Q: The target is a YCII-related domain-containing protein from leotiomyceta.

Target sequence: MSSSAPTKEWLVQIPDHPNALDKRLAVRPQHLDGLKPKIDAGIVVFGGATLSKQPAEGEGPDMTGSVMLIKANTEEEVREFLENDPYTKGGAWNPKEAKIWPFKCAVRSAL

Starting nanobody sequence: DVQLVESGGGLVQAGGSLRLSCAASGFTFSDYAMYWGRQAPGKGREWVSDIESDGRYTYYASSVKGRFTISRDNAKNTLYLQMNNLKPEDTALYYCVKDPNPRLRGSGIVWGQGTQVTVSS

Here is the predicted structure of the unmutated complex.
Amino acid sequence: MSSSAPTKEWLVQIPDHPNALDKRLAVRPQHLDGLKPKIDAGIVVFGGATLSKQPAEGEGPDMTGSVMLIKANTEEEVREFLENDPYTKGGAWNPKEAKIWPFKCAVRSAL
Amino acid sequence: DVQLVESGGGLVQAGGSLRLSCAASGFTFSDYAMYWGRQAPGKGREWVSDIESDGRYTYYASSVKGRFTISRDNAKNTLYLQMNNLKPEDTALYYCVKDPNPRLRGSGIVWGQGTQVTVSS
């Protein structure tokens, strides 16, 4: 448990393994459940799935990974966040291919 | 109190069909994605199908795609699973799940108790 809230922002892009959609969907409820306290604490500022294409009408999105804005003190903490997530443990996220940028968010709208 | 009650299970011959229902209460059903899972004897839980809160998008495990159809009726607070061309390997306890909605306070995962489906060869 952190004794102070981090203020540094990190933009994360993490791809799924090839053909991982079934694995991603299998653990998505656990992923969302684990994110809830982090969202409430302001640690996960936004998140969403990357898609292989914009879906046609009636077609489900073909999710290929995630993009997130995360608050953490160090890049190492961000990598630990990714490594411990149900998406990684379930074989969906590929953390070895994750890209992490120190980030300064200028504009963000609420959903 | 959040409550999920499954029904429609039973014994069916291979190649047959069943329709499962999940009656939901105690929460705003239309705010939450829902899914069906199953647990075969002696095995872990397996995700089967997922549907977004407004019903716009559906997802299926590869083992059931083309045979199973998930749907929801938000006016009736009910989730459905139409299972066609059933196989003995589909034999399992089937349960519905309320997914968390991270955009809402106090919204967490909830599991139903399940309804048994048995497919005889």

A: Every structure and binding effect described here is a computed prediction, not a measurement.

Q: Numbering each chain sequentially, does changing the binder by Y59Q and N101W weaken binding?

A: Yes, it is predicted to. The binder's Y59, in CDR2, rests against target L25, P61 and M63, while N101, in CDR3, only grazes target K36. The variant has no reliably modelled pose, and the pair alone cannot show which change is responsible.

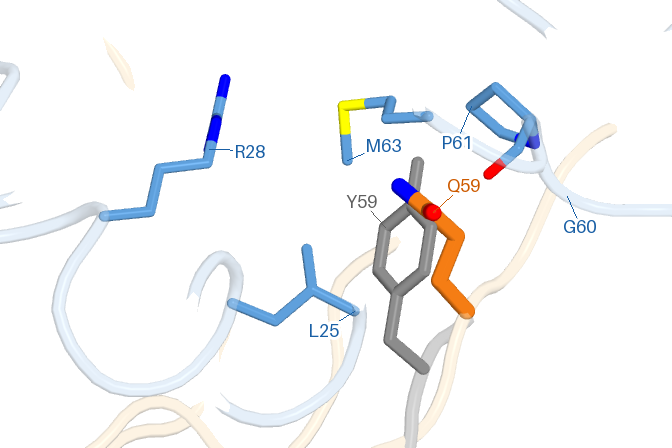
Y59Q is shown near target L25, P61 and M63, with the old side chain gray, the new one orange and target residues blue. In every panel, a dashed line is a polar contact in that particular model; the description keeps to bonds found in a majority of the models.

Q: Is Y59Q alone harmful or helpful?

A: Harmful, the predictions suggest, and the pose is again uncertain. A smaller, polar glutamine probably cannot replace an aromatic ring against the target's nonpolar L25, P61 and M63. The starting sequence remains the working design.

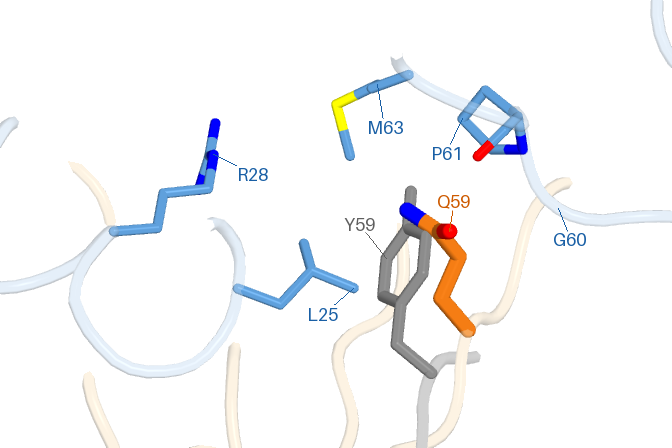
Y59Q is shown with target L25, R28, G60, P61 and M63.

Q: How does Y35H, in CDR1, affect affinity?

A: Predicted affinity increases, and Y35H enters the working design. Both rings lie against target P29. Elsewhere, binder I109 gains contact with target Q30, and binder D50 loses its salt bridge to target R28. The smaller ring may let the surfaces settle together differently, though the contacts give no clear explanation.

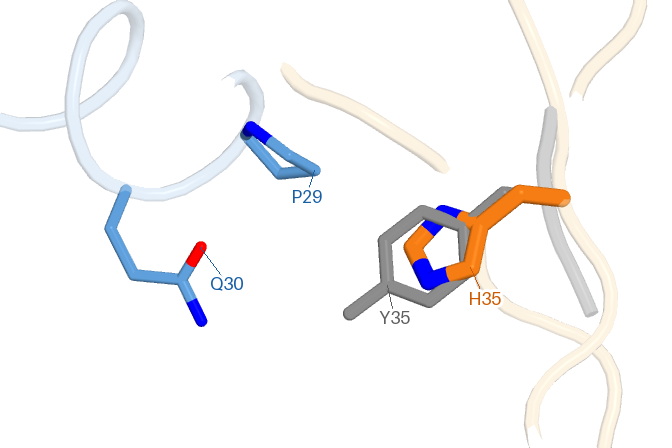
Y35H is shown beside target P29 and Q30.

Q: Is the L104D variant expected to keep, gain or lose binding?

A: Likely to keep it, and the change is not retained. Either residue at this CDR3 position hydrogen-bonds to target K36 through its backbone, which may be why the side chain matters little.

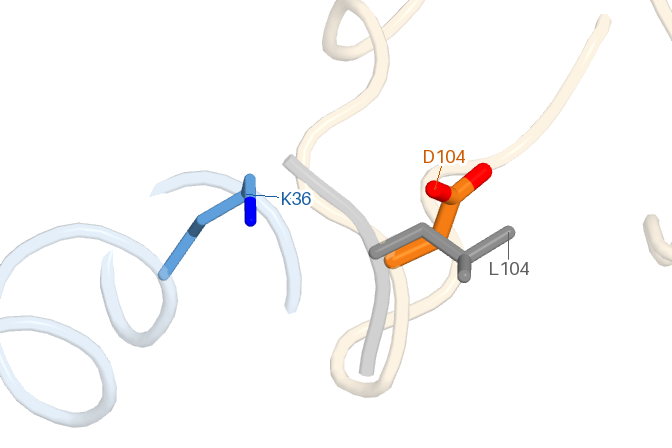
L104D is shown beside target K36.

Q: Does R105Y bring stronger binding than the working design has?

A: No, computed binding is about equal, so arginine stays. This CDR3 residue brushes target K36 and D40. Tyrosine lies more fully against D40, with no evident benefit.

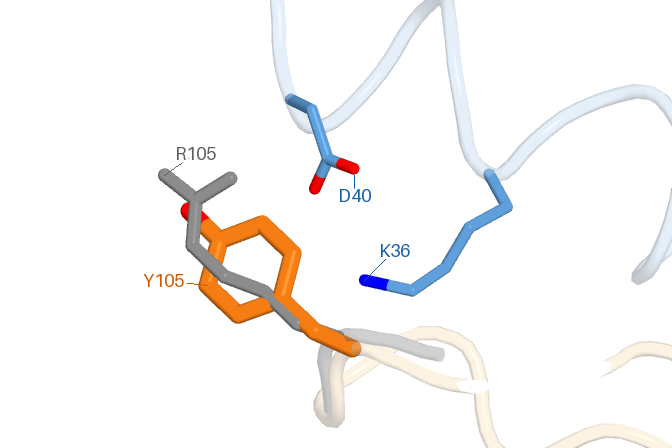
R105Y is shown with target K36 and D40.

Q: Is R103L with L104Q expected to enhance or reduce affinity?

A: It is expected to do neither, and both changes are left behind. Leucine touches target L111 as arginine does, and glutamine keeps the backbone hydrogen bond to target K36. The charge at binder position 103 seems dispensable.

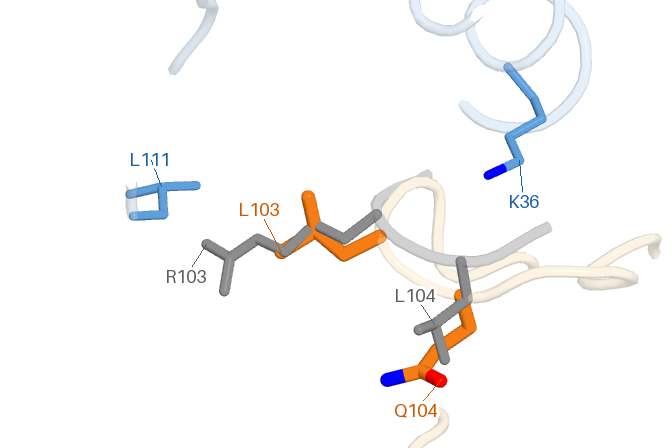
R103L and L104Q are shown with target K36 and L111.

Q: Does G106W weaken binding?

A: No, modelled binding looks unaffected. The CDR3 glycine has no consistent target contact, and even a bulky tryptophan only skims target K36. Binder Y57 picks up contact with target P55, but the working design stays as it is.

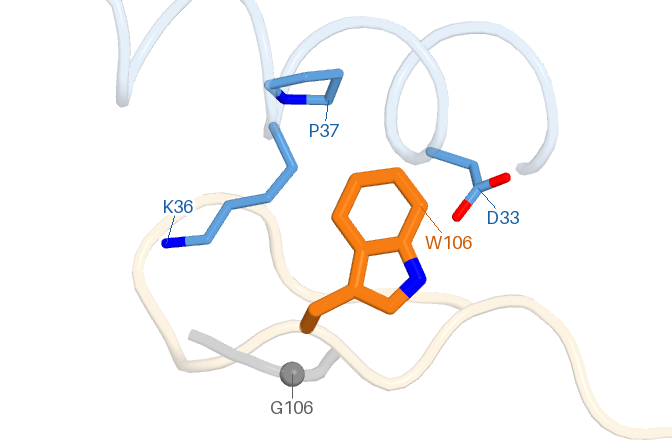
G106W is shown near target D33, K36 and P37.

Q: Is A33W together with R105P harmful or helpful?

A: Very helpful, by prediction, and both join the working design. In CDR1, A33 makes no stable contact, whereas tryptophan lies against target R28. That arginine's salt bridge also shifts from binder E52 to binder D99. Proline at 105 merely grazes target K36. A broad aromatic ring suits arginine's flat, charged end, so tryptophan is a plausible contributor, but proline could also stiffen CDR3, and this variant cannot separate them.

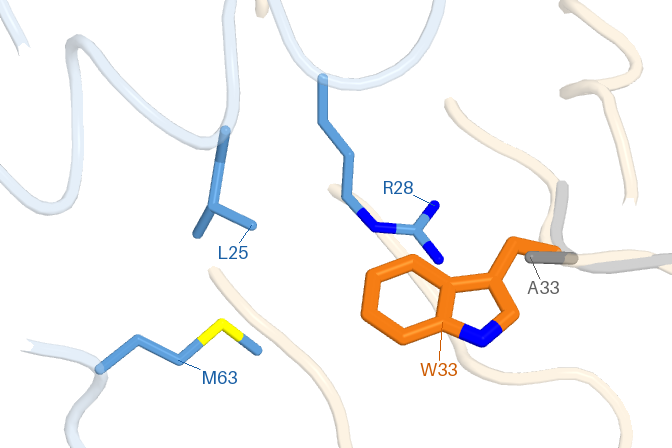
A33W is shown with target L25, R28 and M63.

Q: What do Y57Q and D99W together do to affinity?

A: Predicted affinity falls sharply. In CDR2, Y57 covers target E59, G60 and P61; glutamine loses P61 but hydrogen-bonds to the backbone of target G58 and G60. In CDR3, tryptophan at 99 touches target R28, P29 and L32, but cannot form aspartate's salt bridge to R28.

Binder W33, H35 and Y59 also lose their respective contacts with target R28, P29 and M63, although binder I109 gains a backbone hydrogen bond to target D33. The added bulk may displace neighbours whose contacts are worth more than the new ones.

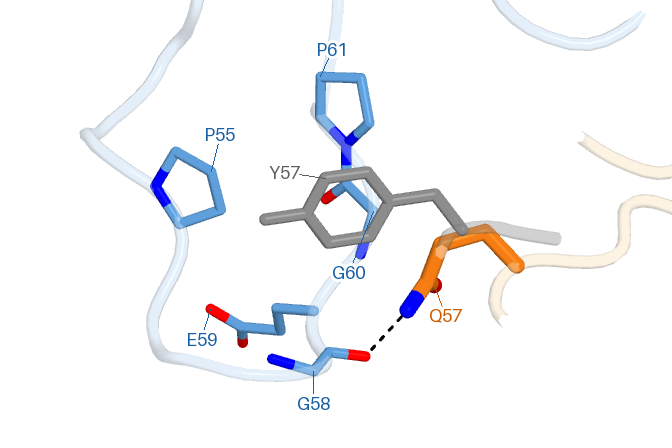
Y57Q is shown with target P55, G58, E59, G60 and P61.

Q: Should the W33D variant keep, gain or lose binding?

A: It is predicted to lose binding. The new aspartate forms a salt bridge with target R28, but the ring's packing disappears, as does binder D99's bridge to the same arginine. One ion pair apparently just replaces another, which supports a real contribution from tryptophan.

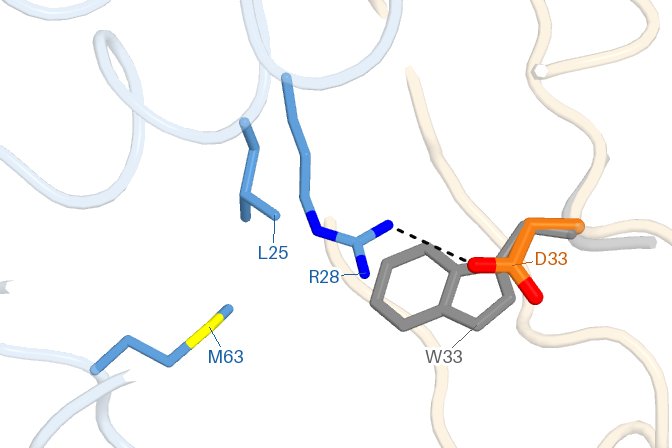
W33D is shown with target L25, R28 and M63.

Q: Does D99R bind more strongly than the working design?

A: No, computed binding is much weaker. Contact with target P29 survives, but the salt bridge gives way to a positive charge close to target R28. Repulsion is the likely cause, and may also explain why binder H35 loses target P29 and binder I109 loses target Q30.

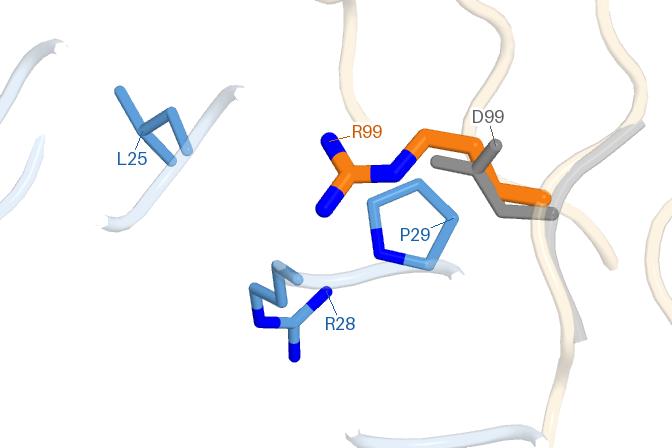
D99R is shown with target L25, R28 and P29.

Q: Is H35S with N101E expected to enhance or reduce affinity?

A: It is expected to reduce it. Serine loses histidine's contact with target P29, while neither residue at 101 steadily touches the target. The missing ring is the simplest explanation, though the added negative charge could also matter.

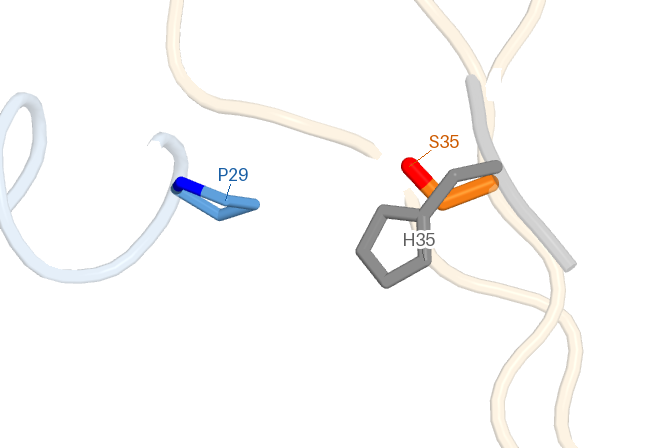
H35S is shown beside target P29.

Q: Do Y57F and Y59T together weaken binding?

A: Yes, in the predictions they do. Phenylalanine keeps target G60 and P61 and trades E59 for L25. Threonine reaches only target L25, giving up P61 and M63. Binder R56 gains a salt bridge to target E57, but binder D99 loses its bridge to target R28, and binder S62 and P102 lose backbone hydrogen bonds to target D22 and K36. A need for the ring at 59 would fit the Y59Q result, although neither change is isolated here.

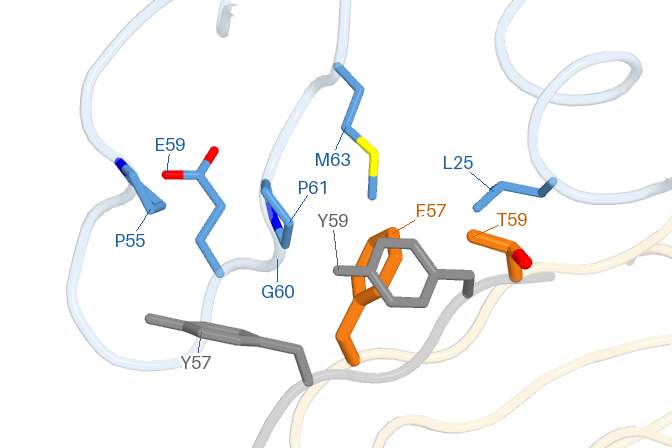
Y57F and Y59T are shown with target L25, E59, G60, P61 and M63.

Q: Is P100G with N101G harmful or helpful?

A: Very harmful, according to the predictions. Binder P100 sits against target P29, L32 and D33, while N101 has no steady partner. Two glycines remove proline's ring and probably loosen CDR3, but the variant's pose is too uncertain to describe its contacts.

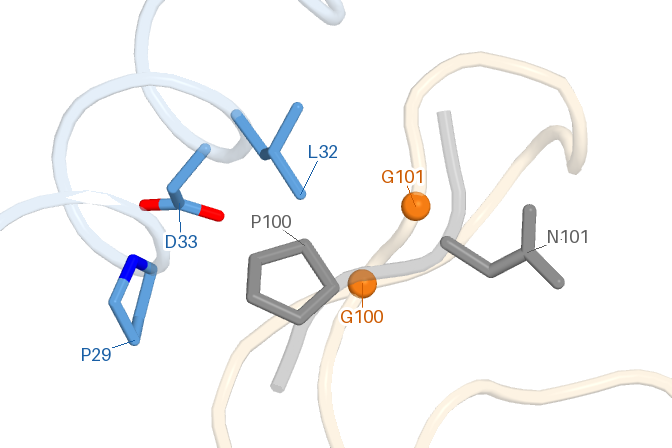
P100G and N101G are shown with target P29, L32 and D33.

Q: What effect does L104Y have on affinity?

A: There is no discernible effect on predicted affinity, so leucine stays. Tyrosine only brushes target K36, without the backbone hydrogen bond, suggesting that even this bond is not essential.

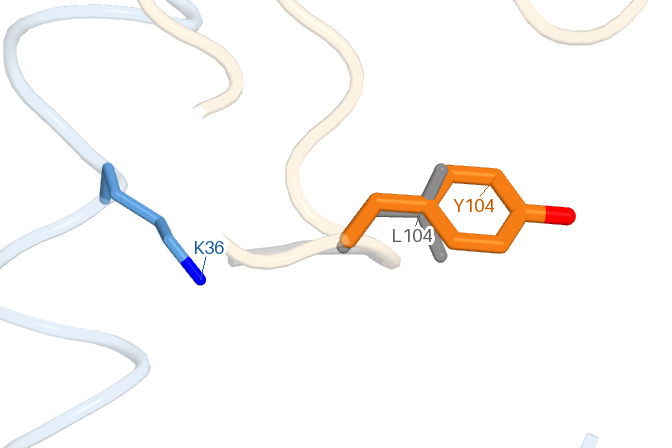
L104Y is shown beside target K36.

Q: Is a variant with E52D and R103Y expected to keep, gain or lose binding?

A: It is expected to lose binding. In CDR2, the shorter aspartate gives up E52's faint contact with target P61, while tyrosine at 103 still meets target L111. Binder Y59 gains a hydrogen bond to the backbone of target P61, and binder I109 loses target Q30. These small shifts do not clearly explain the loss.

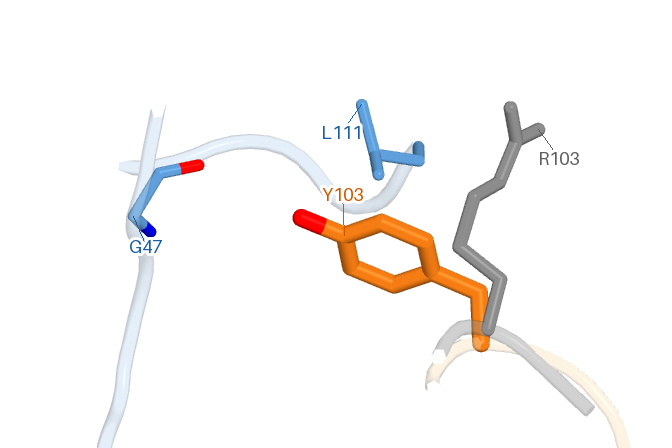
R103Y is shown with target G47 and L111.

Q: Which design comes out best overall?

A: The one carrying Y35H, A33W and R105P. It is predicted to bind far better than the start, with moderate confidence in its modelled interface.

Final sequence: DVQLVESGGGLVQAGGSLRLSCAASGFTFSDYWMHWGRQAPGKGREWVSDIESDGRYTYYASSVKGRFTISRDNAKNTLYLQMNNLKPEDTALYYCVKDPNPRLPGSGIVWGQGTQVTVSS

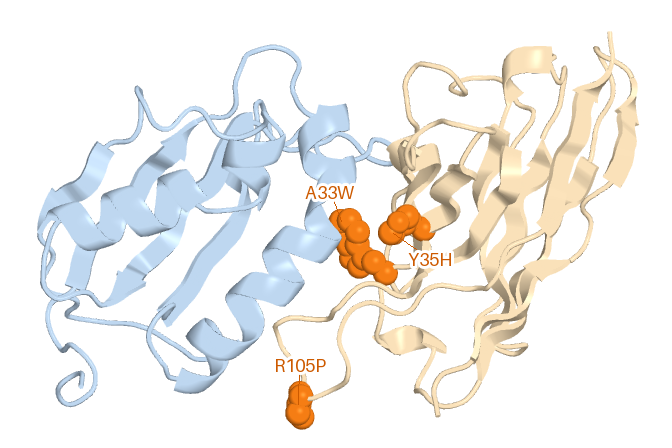
The final complex is shown with the target pale blue, the binder pale orange and side chains that differ from the start as orange spheres.

Q: What does this target want from a binder?

A: The predictions favor meeting target R28 with both a large aromatic ring, binder W33, and a negative charge, binder D99. Around target P29, they favor histidine at binder position 35 and proline at 100, although the evidence for proline comes from a paired change. The target's L25, P61 and M63 patch suits tyrosine at binder position 59. Binder W47, Y57, P102 and I109 supply further aromatic or nonpolar packing, though none is varied alone.

Binder positions 103 to 106 look fairly tolerant, and extra aromatic bulk there brings no predicted gain. The changes to avoid are a positive charge at 99, smaller polar replacements for the rings at 33 and 59, and probably also bulk at 99, serine at 35 and paired glycines at 100 and 101.